# Designing a minibinder against PTS ascorbate transporter subunit IIB

The target is PTS ascorbate transporter subunit IIB from Vallitalea, or possibly one domain of it.

Target sequence: MIRILSICGNGMGTSTIIKIKVKGICKKLGIDVVVDSCSAGEAASFTSNTDLIITTPEWGKMIRYPEGTVLITLVNLMDEKTLTDKLVNTVKENFPDEIN

Starting binder: SPEEERLMRELLRMMEEFLREADRFIDELEGVSSVDDLSVEEHDFVYRFLVLHQMMMEGAARYGSPPARLLRSFQATRAFQRMRRLLRRLIGW

All structures and outcomes here are computed predictions, not measurements.

## The binder's loop and helix 2

In the binder's loop, Asp36 forms a salt bridge with target Lys23, and the backbones of Asp36 and Leu38 hydrogen-bond to target Lys27. Val51, in helix 2, rests on target Met78. Are the replacements D36Q, L38F and V51P predicted to raise, lower or preserve binding?

They lower it, and the starting design remains the incumbent, the best so far. The variant has no reliable pose. Proline can disrupt a helix, and glutamine cannot form a salt bridge, so either could be responsible.

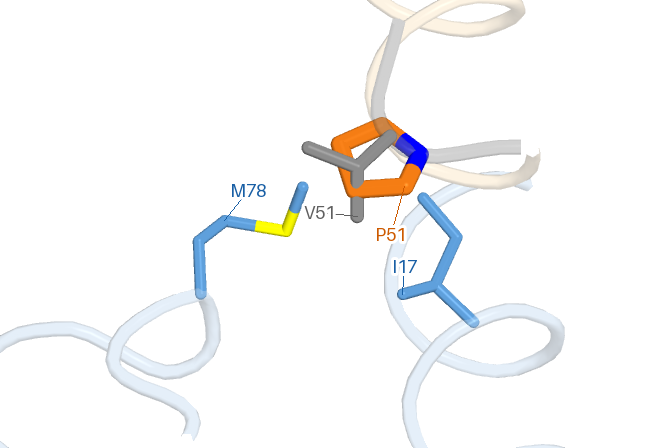
V51P near target Ile17 and Met78, laid onto the earlier pose, with the old side chain gray, the new one orange and target residues blue. Only one of the repeated predictions is pictured each time, with dashes for its possible hydrogen bonds; the discussion ignores those that don't recur across predictions.

Binder Val35, in the loop, touches target Lys23. In helix 2, His43 lies against target Lys23 and Gly24, and Val46 against target Ile20. Is a design with V35L, H43Q and V46L likely to gain or lose affinity?

It is predicted to lose affinity, and the incumbent stays. No clear binding arrangement emerges. Losing the flat histidine ring or crowding target Ile20 with leucine might spoil the fit.

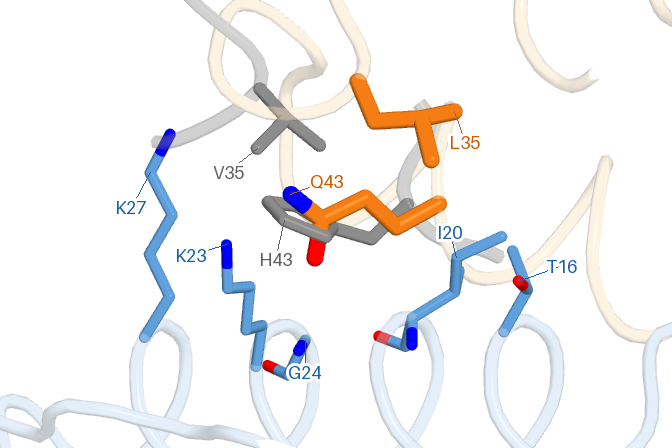
H43Q and V35L beside target Ile20, Lys23, Gly24 and Lys27.

Further along helix 2, Tyr47 meets target Ile17, Lys21 and Glu80, while Gln54 also touches target Ile17. Would Y47Q with Q54K be expected to bind better or worse than the incumbent?

Worse, so neither is kept. The model cannot place this binder with confidence. Removing a broad ring and adding a charge beside a hydrophobic residue may both be costly.

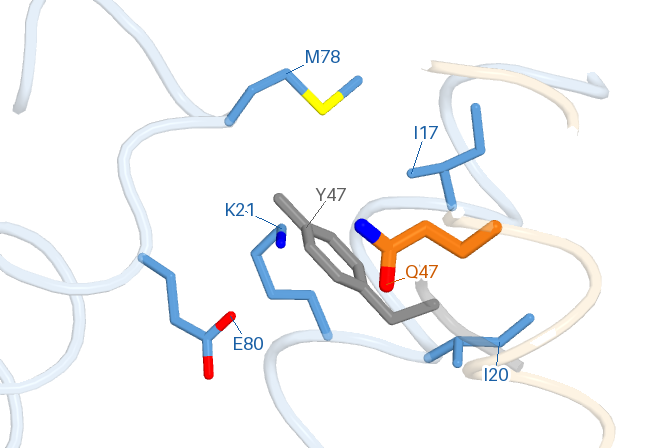
Y47Q among target Ile17, Lys21 and Glu80.

## Around target Lys23 and Lys27

Binder Val35 offers target Lys23 only nonpolar contact, and Ser65, in helix 3, has no steady contact with the target. Are V35E and S65A likely to hurt the predicted interaction?

No, they should help, and this design becomes the incumbent. Glu35 keeps the packing against target Lys23 and adds a salt bridge, although binder Asp44 loses its bridge to target Lys21. The new charge pair is a plausible cause, but Ala65, still away from the target, might contribute by stabilizing its helix.

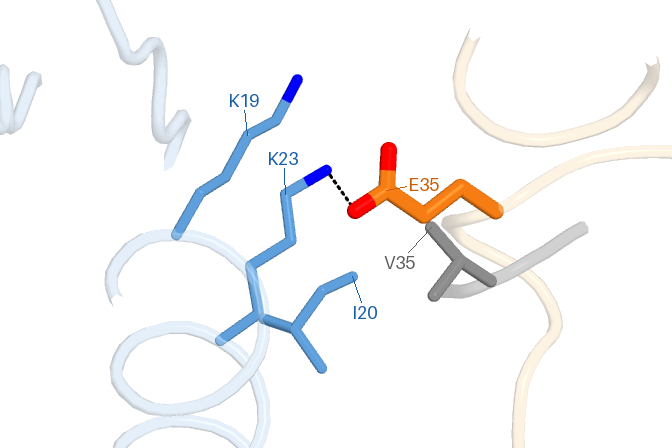
V35E near target Lys19, Ile20 and Lys23.

Binder His43 sits against target Lys23 and Gly24, whereas Pro66 and Pro67, in helix 3, make no lasting target contact. What do H43Y, P66R and P67F do to predicted binding?

They raise it greatly, and all three pass into the new incumbent. Tyr43 keeps the histidine's contacts and also reaches target Lys27, while Glu35 stops packing on target Lys23 but retains its salt bridge. A larger ring may suit the open surface over a glycine flanked by lysine chains. Arg66 and Phe67 stay off the target, yet removing the prolines could improve helix 3, so the credit cannot be assigned.

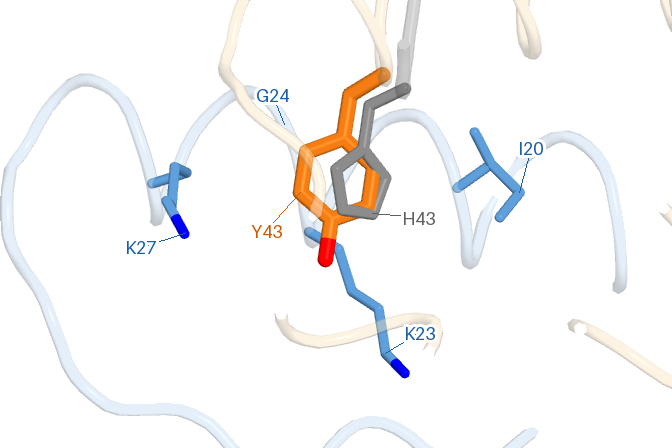
H43Y with target Ile20, Lys23, Gly24 and Lys27.

Val40, in helix 2, leans on target Lys27 and Lys28, and Tyr43 covers target Lys23, Gly24 and Lys27. Should V40K with Y43Q gain or lose affinity?

A large loss is predicted, and the incumbent stands. The complex has no dependable pose. Lys40 would bring positive charge to a lysine-rich patch, and Gln43 would give up the ring's packing.

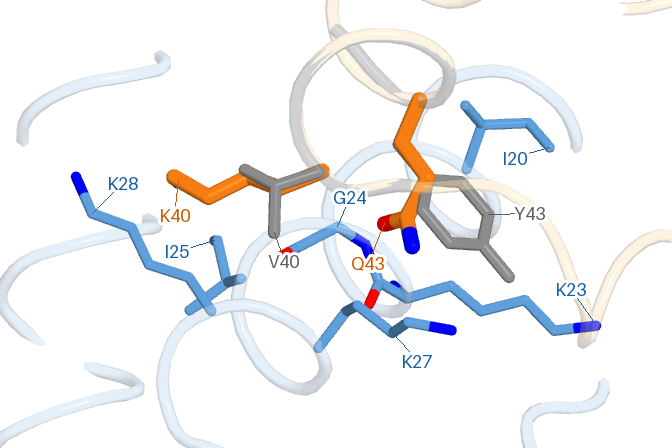
Y43Q and V40K, laid onto the earlier pose, near target Lys23, Gly24, Lys27 and Lys28.

## Target Lys23 and the Ile17 patch

Binder Glu35 pairs with target Lys23, and Tyr47 now rests on target Ile17 and Lys21. Would the E35R, Y47F variant be modelled as binding better or worse than the incumbent?

Much worse, and it is set aside. Its placement on the target is uncertain. Arginine would turn attraction to target Lys23 into repulsion. Phenylalanine lacks the tyrosine hydroxyl, but whether that matters is unresolved here.

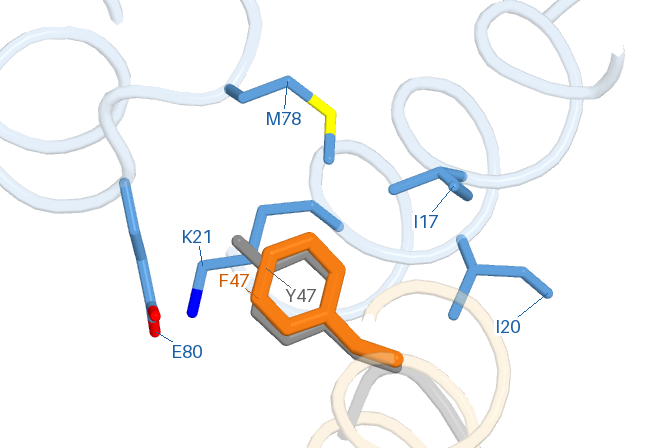
Y47F beside target Ile17, Ile20, Lys21 and Glu80.

Besides the same Glu35 and Tyr47, consider Trp93, at the binder's end, which only grazes target Thr16. Are E35N, Y47L and W93Y expected to hurt the interaction?

Yes, severely, so none is retained. No convincing complex forms in the model. Asparagine is neutral and shorter than glutamate, and leucine may cover target Ile17 and Lys21 less fully than a ring. The slight contact of Trp93 says little about its role.

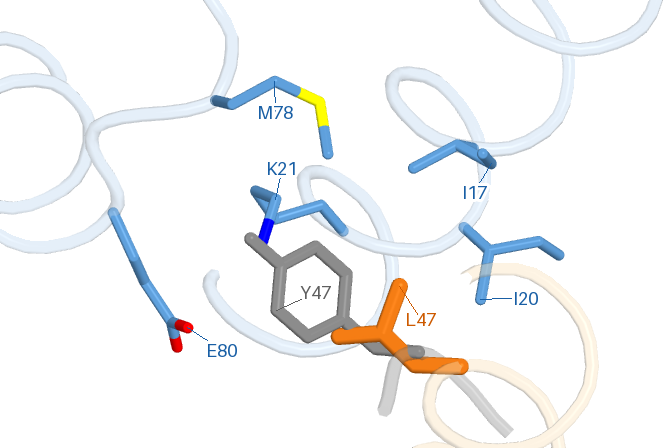
Y47L near target Ile17, Ile20 and Lys21.

Binder Leu38 hydrogen-bonds to target Lys27 through its backbone, Glu35 bridges to target Lys23, and Tyr47 lies on target Ile17 and Lys21. Do E35W, L38E and Y47L raise, lower or preserve predicted binding?

They lower it sharply, leaving the incumbent in place. The pose is again unreliable. Both the salt bridge from position 35 and the ring at 47 are removed. Glu38 could in principle keep a backbone bond, though its charge might unsettle the loop.

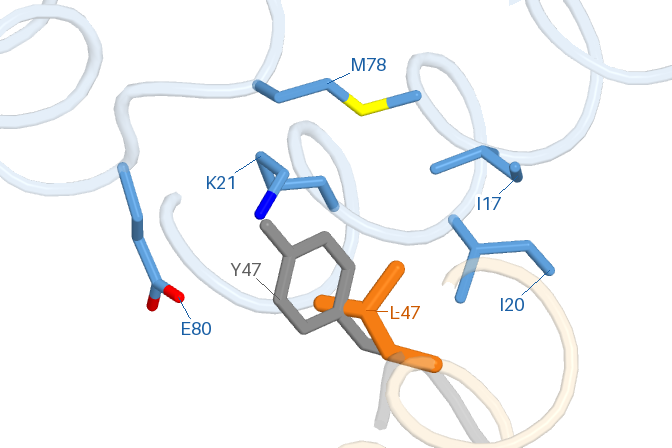
Y47L with target Ile17, Lys21 and Met78.

The loop neighbours Glu35 and Asp36 each form a salt bridge with target Lys23. Is affinity likely to be gained or lost with E35W and D36W?

The prediction is a heavy loss, and the design is dropped. The binder finds no settled position. Bulky neutral rings probably deprive target Lys23 of its acidic partners and may crowd the loop.

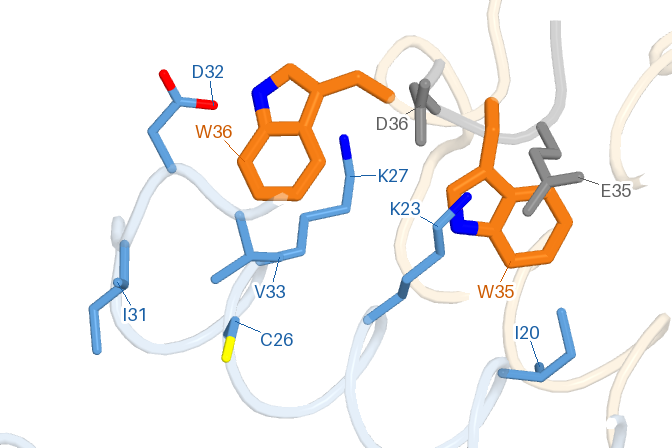
D36W and E35W near target Ile20, Lys23 and Lys27.

Binder Tyr47 contacts target Ile17 and Lys21, and Leu50, a helical turn away, nestles against target Ile17 and Ile20. Would Y47F with L50F be expected to bind better or worse?

Far worse than the incumbent, which stays. No trustworthy pose results, although both new residues are hydrophobic. Phe50 may be too large for its place. Phe47 has now appeared in two poor designs, which hints at a role for the hydroxyl without isolating it.

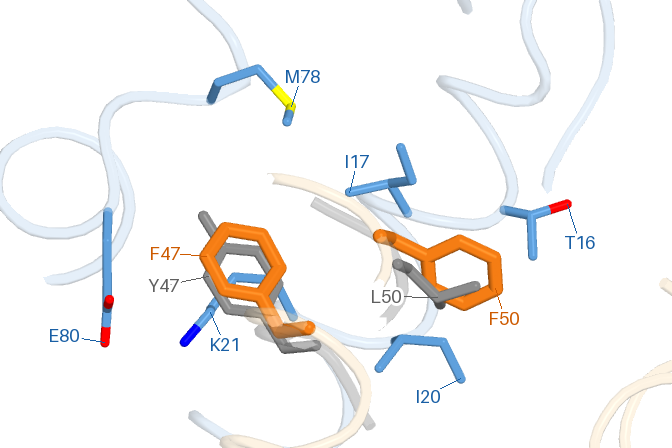
Y47F and L50F against target Ile17, Ile20 and Lys21.

## The loop and the face of helix 2

Leu29, in binder helix 1, has no steady target contact, and Leu38 reaches target Lys27 through its backbone. Are L29M and L38F likely to hurt the predicted interaction?

No, it probably stays the same, and the incumbent is retained. Phe38 keeps the backbone bond, Met29 remains off the interface, and Glu35 regains its packing on target Lys23. A backbone contact can plausibly survive a change of side chain. This suggests that L38F was not the main trouble in the first design, though the background differs.

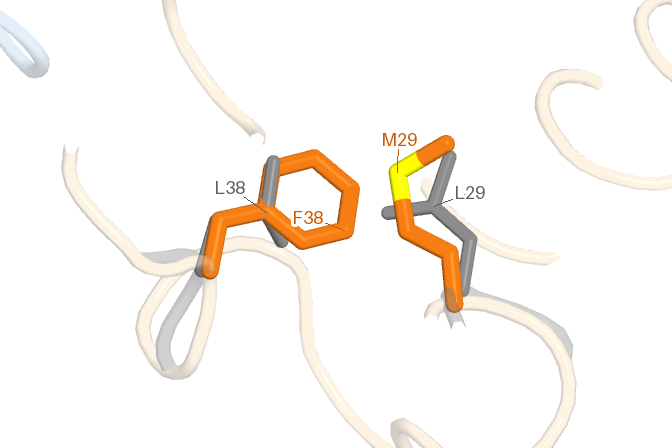
L38F and L29M, with no target residue close enough to be drawn.

Binder Glu35 holds its salt bridge to target Lys23, while Met57, in helix 2, has no consistent target partner. What do E35Q and M57R do to predicted binding?

They raise it, and both enter the new incumbent. Gln35 hydrogen-bonds to target Lys23, and Arg57 makes no steady contact. Position 35 apparently needs no charge, perhaps because Asp36 already supplies one. The contacts do not explain the gain, which could come from either replacement.

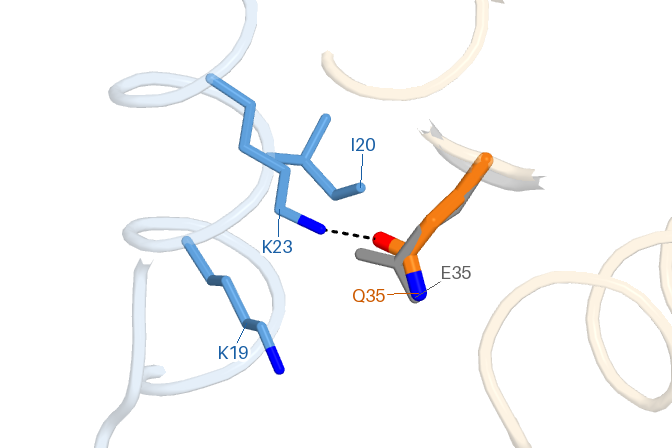
E35Q near target Lys19, Ile20 and Lys23.

Gln35 now hydrogen-bonds to target Lys23, Tyr43 spans target Lys23, Gly24 and Lys27, and Arg57 lies off the interface. Should Q35V, Y43H and R57M, which restore the starting residues, gain or lose affinity?

They are predicted to lose a great deal, so the incumbent holds. The pose becomes uncertain. Only the helix 3 replacements remain in this variant, and they appear insufficient without the newer residues at 35, 43 and 57 as a group.

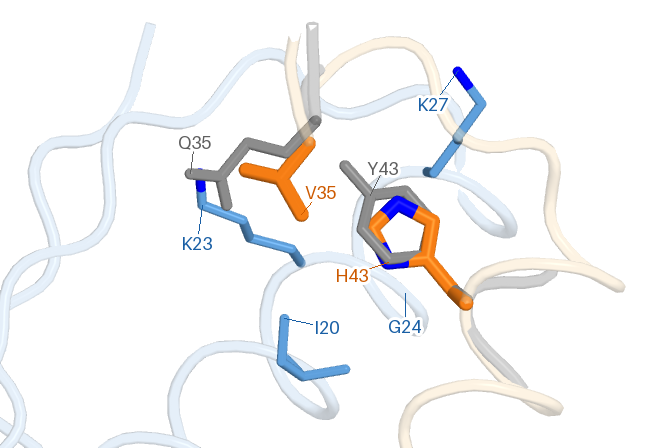
Y43H and Q35V beside target Lys23, Gly24 and Lys27.

Binder Val40 touches target Lys27 and Lys28, Gln35 bonds to target Lys23, and Arg57 has no steady partner. Would Q35F, V40E and R57Q give better or worse predicted binding?

Much worse, and none is carried forward. There is no credible pose, even though glutamate might seem to suit the lysines. Position 40 may need to pack against their hydrocarbon stems, but the lost polar group at 35 or the change at 57 could also be responsible.

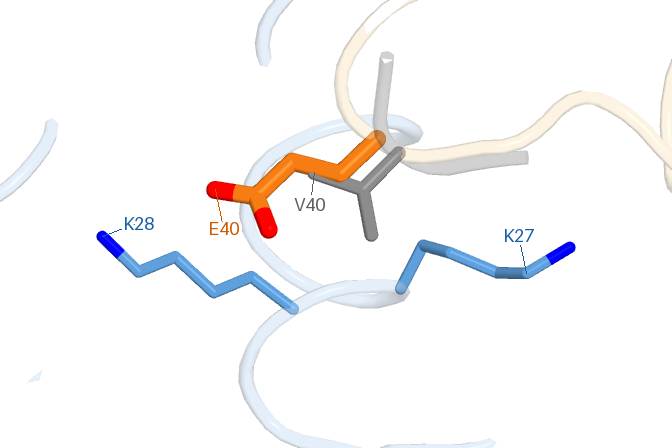
V40E near target Lys27 and Lys28.

Take again Gln35 at target Lys23, Tyr43 across target Lys23, Gly24 and Lys27, and the noncontacting Arg57. Are Q35G, Y43S and R57V expected to hurt the interaction?

Yes, greatly, and the incumbent is unchanged. The model gives no firm placement. Glycine has no side chain to bond with, serine likely leaves the tyrosine's surface uncovered, and valine is a poorer helix former than arginine.

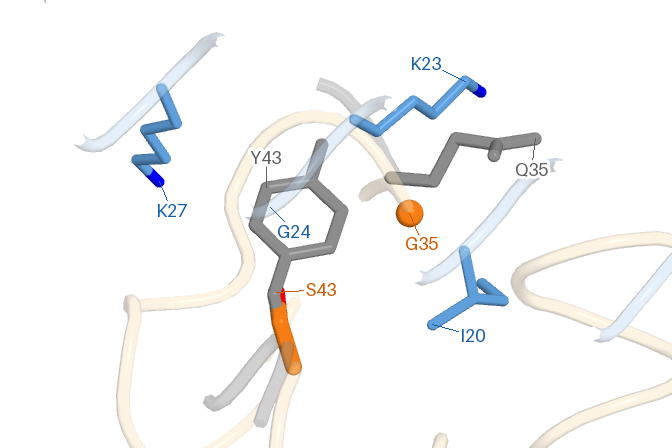
Y43S and Q35G with target Ile20, Lys23, Gly24 and Lys27.

Binder Asp36 supplies the salt bridge to target Lys23, which Tyr43 also touches along with target Gly24 and Lys27. Do D36G and Y43H raise, lower or preserve predicted binding?

They lower it steeply and are discarded. No well-defined complex results. Glycine removes the charge and may loosen the loop, while histidine did not reach target Lys27 in earlier designs. Either loss could matter.

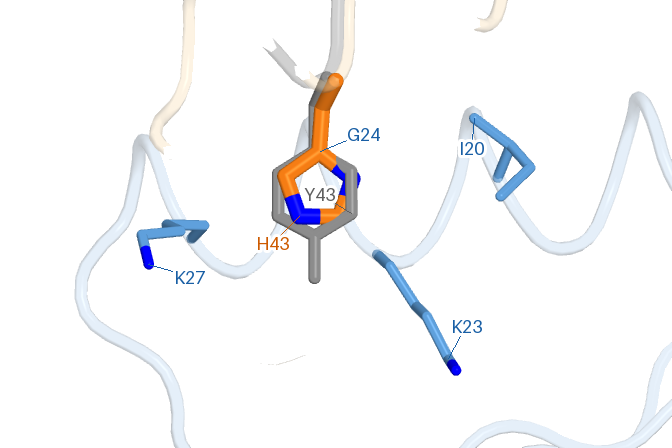
Y43H near target Lys23, Gly24 and Lys27.

Binder Val40 lies against target Lys27 and Lys28, and Gln54 against target Ile17. Is the V40W, Q54L variant likely to gain or lose affinity?

Likely neither: predicted affinity holds, and the incumbent stays. Trp40 and Leu54 keep their predecessors' partners. Binder Tyr43 gains contact with target Ile20, while Leu50 loses it. Both sites seem to accept these hydrophobic side chains, with no net benefit from the pair.

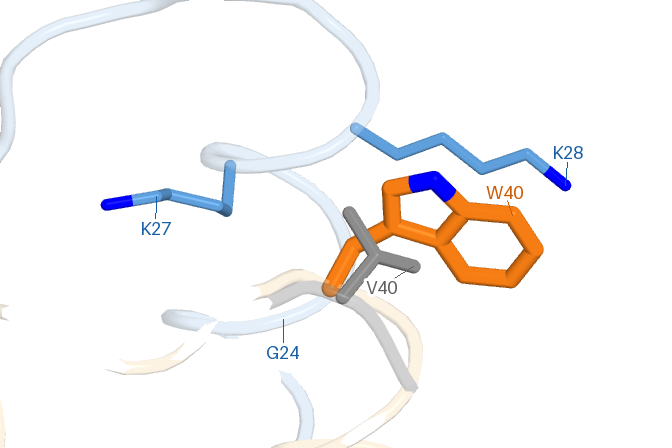
V40W beside target Gly24, Lys27 and Lys28.

## The whole interface

The best design overall carries V35Q, H43Y, M57R, S65A, P66R and P67F. It is predicted to bind far better than the starting design, with a confidently modelled interface.

Final binder: SPEEERLMRELLRMMEEFLREADRFIDELEGVSSQDDLSVEEYDFVYRFLVLHQMMREGAARYGARFARLLRSFQATRAFQRMRRLLRRLIGW

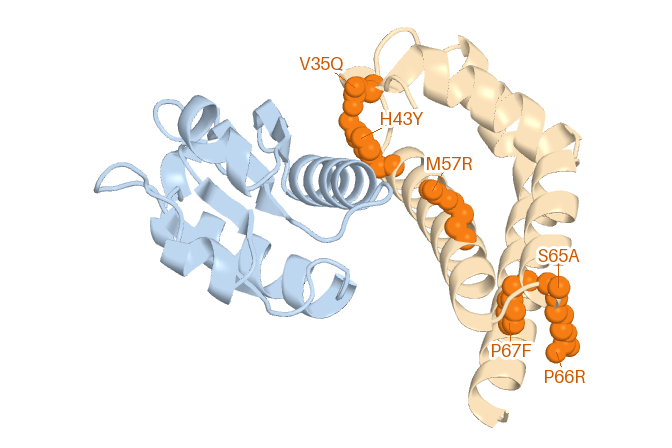
The final complex, with the target pale blue, the binder pale orange and side chains that differ from the start shown as orange spheres.

At target Lys23, the predictions favor an acidic binder residue at 36 and glutamine or glutamate at 35. They favor tyrosine at 43, across target Lys23, Gly24 and Lys27. Position 38 contributes its backbone and accepts leucine or phenylalanine, while position 40 accepts valine or tryptophan against target Lys27 and Lys28.

Over target Ile17 and Ile20, the favored surface is largely hydrophobic, made of binder Val46, Tyr47, Leu50 and Ile91, with glutamine or leucine at 54. Every design that replaces Tyr47 fares worse. Arg57, Ala65, Arg66 and Phe67 accompany predicted gains without steady target contact.

The predictions argue against proline within helix 2, charge at 40 or 54, smaller residues at 43, arginine or bulky rings at 35, extra bulk at 46 or 50, and loss of Asp36. Each of these was tested alongside other replacements, so the individual warnings remain inferences.